# Fitting a nanobody to an arrestin-like domain

The surface this nanobody covers is a patch of neighboring β-strands and an adjoining loop, where charged, polar and greasy side chains lie side by side. It belongs to an arrestin-like N-terminal domain-containing protein from an Anaerolineae bacterium.

Target sequence: MATEFDILIHGGYDDLGVKYFRPGETIQGNVTVIPDKDLNCRHLYIRLLWHTEGRGTRYLDKVEEMDVYQGNLQQGMPRTFDYAFTLPRDPWSHEGHYISVVWKIQAQIDLSWSKDPTGEKVFVLTPRVESGSNTFA

Starting nanobody: QVQLQESGGGLVQAGGSLRLSCAASGTTVSSLNIGWYRQAPGKQREWVAGILISGRLLYADFVKGRFTISRDNAKNTVFLQMNSLKPEDTAVYYCNRIYTGPDDENMPWGKGTQVTVSS

Every structure and outcome here is a model's prediction, untested by experiment. Each variant is built on the current lead and compared with it. Mutations are always in the binder, and numbering runs sequentially along each chain rather than by an antibody scheme.

## 1. L58P

Leu58, in CDR2, rests against the target's Ile34 and Pro78. For L58P, the predicted binding verdict is neutral. Proline reaches the same partners, suggesting that either nonpolar side chain can cover this spot. The starting design remains the current lead.

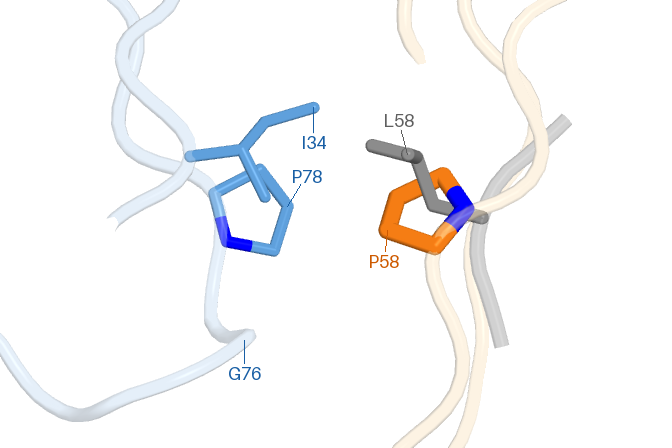
L58P, with the old side chain in gray, the new one in orange, and target Ile34, Gly76 and Pro78 in blue. Each close-up shows one of several predicted models, with close polar atoms joined by dashes; the text counts only contacts that most of the models share.

## 2. I53W+R56W

In CDR2, Ile53 touches target Leu8, and Arg56 forms a salt bridge with target Glu4. If I53W+R56W is engineered in, the target is expected to find the binder a far looser partner. No reliable binding arrangement emerges. Added bulk or the lost charge pair could be responsible, and both mutations are dropped.

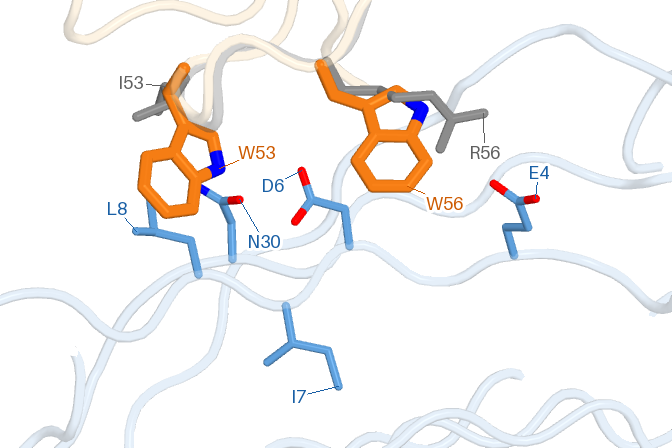
I53W+R56W near target Glu4, Asp6 and Leu8.

## 3. I98T

Ile98, in CDR3, lies against target Pro78 and Arg79, while its backbone hydrogen-bonds to target Thr80. Predicted binding with I98T improves.

Threonine keeps the Pro78 contact and bonds to Thr80 both backbone to backbone and through its side chain. Its small size and hydroxyl probably suit this polar strand, even though binder Leu52 and Ser54 lose their hold on target Asp6. This variant becomes the current lead.

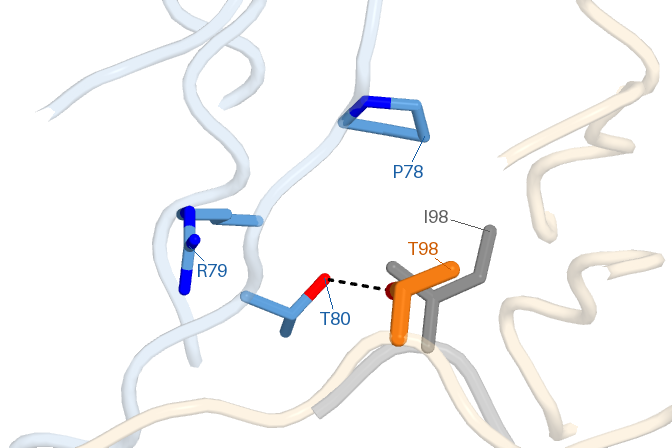
I98T beside target Pro78, Arg79 and Thr80.

## 4. L58I+T98I+T100F

Binder Leu58 covers target Ile34 and Pro78, and binder Thr98 bonds to target Thr80. In CDR3, Thr100 touches target Tyr69, Arg79 and Phe81. With L58I+T98I+T100F, binding drops, per the model.

Ile58 and Phe100 preserve the packing, but the side-chain hydrogen bonds to target Thr80 and Arg79 vanish with the threonines. Reversing the helpful I98T plausibly explains part of the decline. The current lead stands.

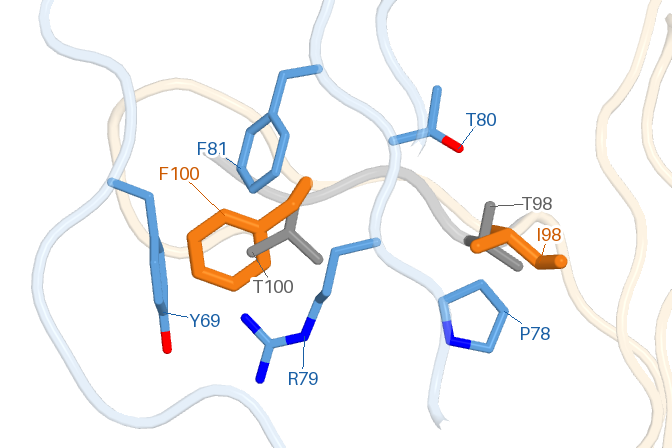
T100F and T98I with target Tyr69 and Pro78 through Phe81.

## 5. S54R+Y99G

Ser54 in CDR2 only grazes target Asp6. Tyr99 in CDR3 hydrogen-bonds to target Asn30 and leans on target Thr80 and Asp82. The computed effect of S54R+Y99G is a tighter hold.

Arg54 forms a salt bridge with target Asp6, bonds to the backbone of target Ile7 and touches target Leu8, although it nears the target's like-charged Lys121. CDR3's contacts also shift: the Gly99 backbone bonds to target Arg79, Pro102 meets target Met77, and Thr100 loses its hydrogen bonds to the target. Either the charge pair or the resettled loop could explain the gain. Both mutations carry forward.

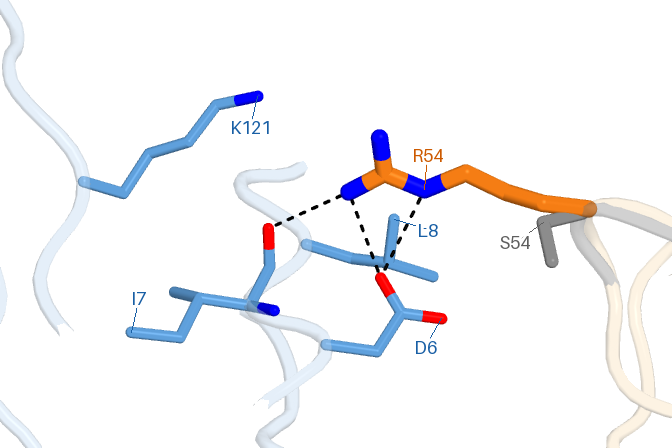
S54R among target Asp6, Ile7, Leu8 and Lys121.

## 6. G99N+D103G

In CDR3, Gly99 reaches target Arg79 through its backbone, while Asp103 has no lasting contact. Modeled here is G99N+D103G, and it appears to enhance binding.

Asn99 nestles against target Thr80 and hydrogen-bonds to its backbone. A modest polar side chain may fit well here, though glycine at 103 could also help the loop bend. This is the new current lead.

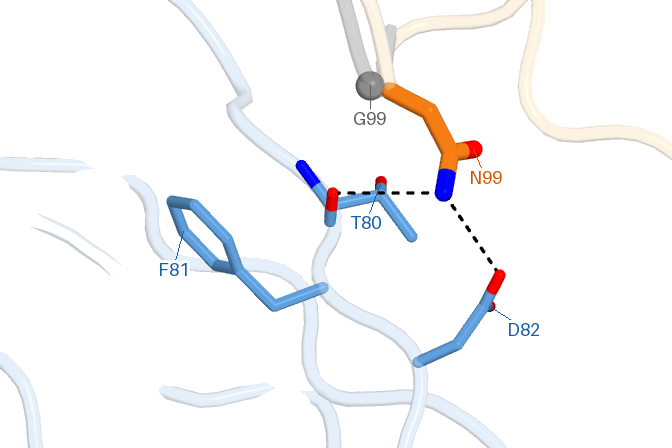
G99N beside target Thr80, Phe81 and Asp82.

## 7. T28S+M107G

Neither Thr28 in CDR1 nor Met107 in CDR3 consistently touches the target. Looking at T28S+M107G, the predicted verdict is neutral.

Both replacements stay off the interface. Binder Thr100 regains contacts with target Tyr69, Arg79 and Thr80, while binder Asn99 loses its bond to the Thr80 backbone, perhaps an even trade. Neither mutation is kept.

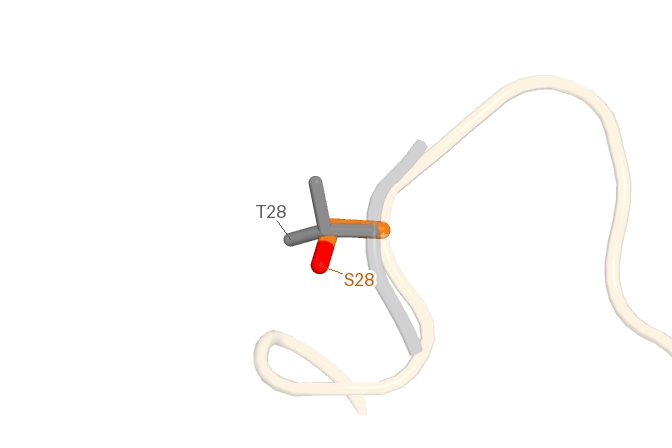
T28S, with no target residue close enough to draw.

## 8. L52F+T98Y+D104E

Leu52 in CDR2 sits against target Thr32 and Pro78. In CDR3, Thr98 engages target Pro78 and Thr80, and Asp104 has no steady partner. With L52F+T98Y+D104E built in, the target is predicted to find a far looser partner.

The model cannot place the binder with confidence. Aromatic rings may crowd the space around Pro78, but no single mutation can be blamed. The current lead is unchanged.

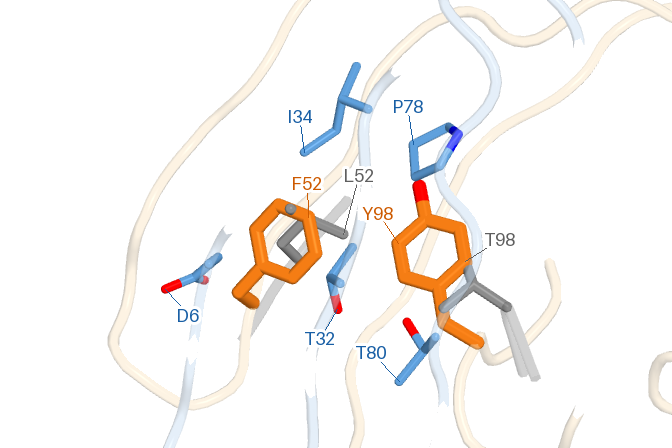
T98Y and L52F around target Thr32, Pro78 and Thr80.

## 9. R54S+N106D+M107G

Binder Arg54 pairs with target Asp6 and touches target Leu8, close to target Lys121. Asn106 and Met107 in CDR3 make no stable contact. Modeled binding with R54S+N106D+M107G improves.

None of the new residues holds the target, and binder Asn99 loses its bond to the backbone of target Thr80, so the contacts do not explain the gain. Relief of repulsion from Lys121 or a change in loop shape is possible. All three mutations enter the current lead.

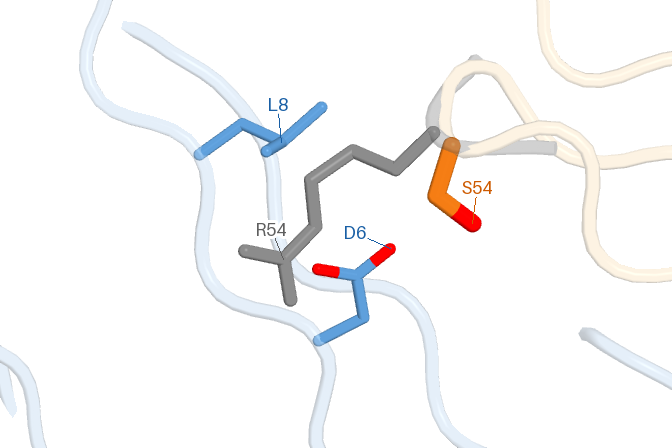
R54S near target Asp6 and Leu8.

## 10. L52I+I53L+T98E

Binder Leu52 touches target Thr32 and Pro78, binder Ile53 meets target Leu8, and binder Thr98 bonds to target Thr80. When L52I+I53L+T98E is tried, binding drops sharply, per the model.

No dependable complex forms. Glutamate may be too long and too charged for threonine's niche, and altered branching could disturb CDR2's packing. The variant is discarded.

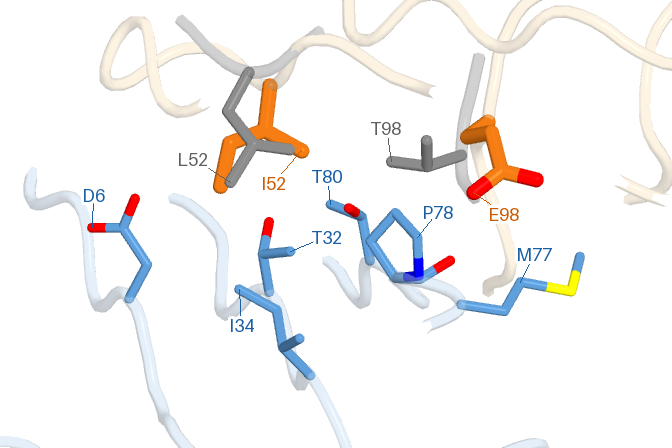
L52I and T98E with target Thr32, Ile34, Pro78 and Thr80.

## 11. N33Y+T98L+N99D

Asn33, in CDR1, hydrogen-bonds to target Thr32. Binder Thr98 bonds to target Thr80, and binder Asn99 now bonds to target Arg79 and Asp82. The predicted effect of N33Y+T98L+N99D is a much looser hold.

The binder's placement is too uncertain to read contacts from. Leucine lacks threonine's hydroxyl, aspartate may repel Asp82, and tyrosine may not fit. The current lead stays.

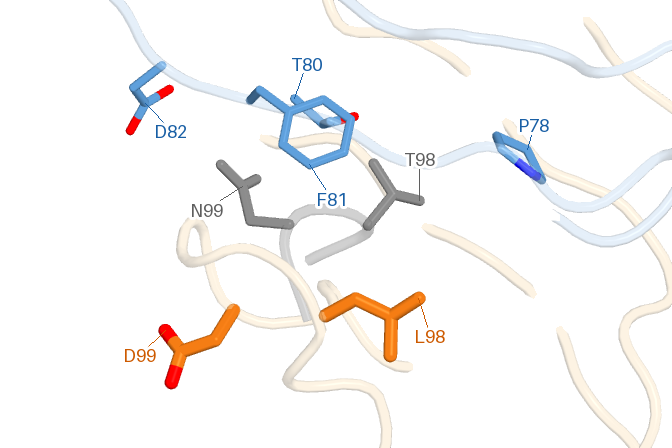
T98L and N99D beside target Pro78, Thr80, Phe81 and Asp82.

## 12. N33T+D104Y

Binder Asn33 bonds to target Thr32, and in the current lead, Asp104 forms a salt bridge with target Arg79. N33T+D104Y, as modeled, appears to impair binding severely.

Thr33 contacts target Pro78 and Thr80 instead, and Tyr104 finds no steady partner. Binder Thr98 loses its packing and side-chain bond, while binder Asn99 lets go of target Asp82. New contacts with target Met77 and Asp6 apparently cannot make up for this disrupted polar network. Neither mutation is retained.

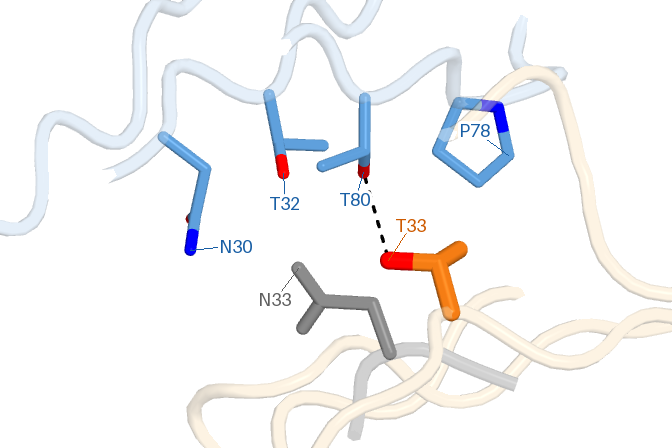
N33T among target Asn30, Thr32, Pro78 and Thr80.

## 13. G101R

Gly101, in CDR3, just brushes target Arg79. For G101R, the computed binding verdict is unfavorable.

Arginine gains no stable contact, and binder Pro102 leaves target Met77, although binder Thr100 picks up target Tyr69, Thr80 and Phe81. The loop may need glycine's flexibility, or a positive charge may be unwelcome near Arg79. The current lead keeps its glycine.

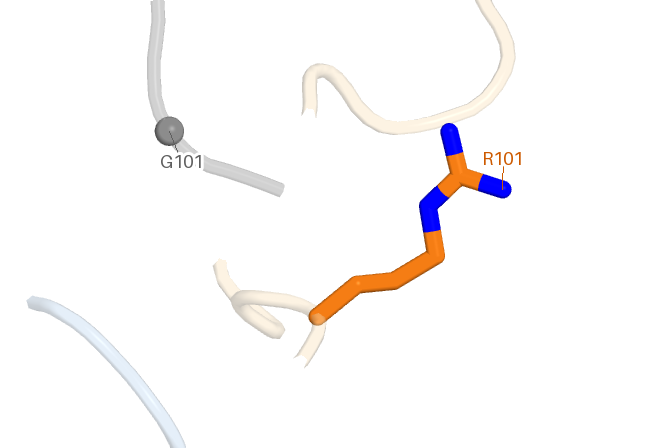
G101R, with the old binder laid onto the new pose and no target residue close enough to draw.

## 14. N33K+L52I

Binder Asn33 and Leu52 both contact target Thr32, and Leu52 also reaches target Pro78. If N33K+L52I is introduced, the binder is expected to be a far looser partner.

No convincing docked structure results. Lysine may be too long to replace asparagine's hydrogen bond, and isoleucine's branching may fit poorly. Both are left behind.

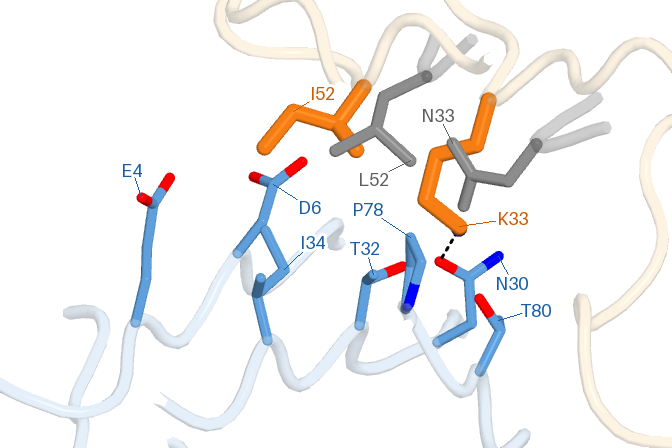
L52I and N33K near target Asn30, Thr32, Ile34 and Pro78.

## 15. L52H+N99H+P102K

Binder Leu52 and Pro102 make nonpolar contacts with target Pro78 and Met77, respectively, while binder Asn99 engages target Arg79, Thr80 and Asp82. Predicted binding with L52H+N99H+P102K worsens greatly.

The model offers no trustworthy arrangement. Polar replacements may spoil the greasy contacts, and losing proline may slacken CDR3. The current lead holds.

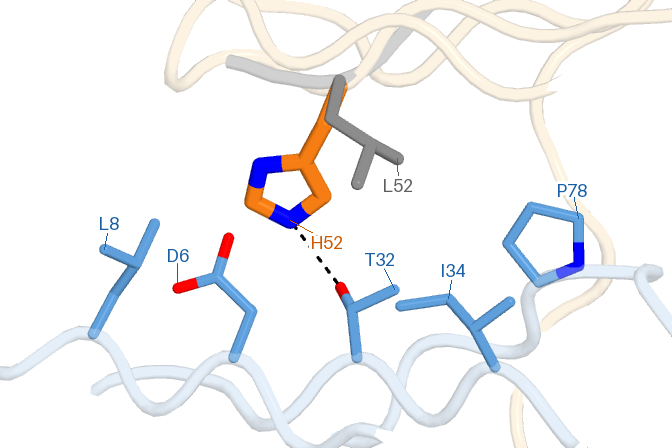
L52H near target Asp6, Thr32, Ile34 and Pro78.

## What this target wants from a binder

The best design is variant 9, with a confidently modeled interface and predicted binding far better than the start. Its net mutations, I98T+Y99N+D103G+N106D+M107G, all lie in CDR3.

Final sequence: QVQLQESGGGLVQAGGSLRLSCAASGTTVSSLNIGWYRQAPGKQREWVAGILISGRLLYADFVKGRFTISRDNAKNTVFLQMNSLKPEDTAVYYCNRTNTGPGDEDGPWGKGTQVTVSS

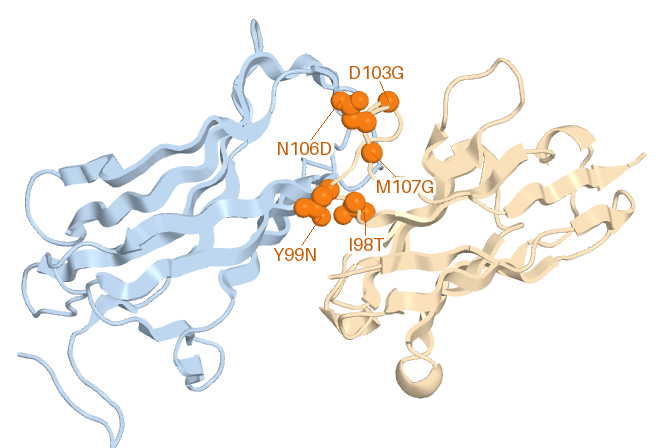
The final complex, with the target in pale blue, the binder in pale orange, and side chains that differ from the start as orange spheres.

The predictions favor compact polar side chains along the target's strands: binder Thr98 against target Thr80, Asn99 reaching target Asp82, and Asn33 bonding to target Thr32. Of these, only Thr98 has its benefit isolated by a single mutation.

They also favor nonpolar cover around target Met77 and Pro78, supplied by the binder's framework Trp47 along with Leu52, Leu58 and Pro102, with proline tolerated at 58. Binder Ile53 covers target Leu8, and binder Arg56 and Asp104 complement target Glu4 and Arg79. A salt bridge from binder position 54 appears dispensable.

The predictions argue against arginine at binder position 101 and against combinations that put bulky or charged residues at 33, 52 or 98, or that remove the charges at 56 or 104. Because those changes came in groups, the warning applies more firmly to the combinations than to any one residue.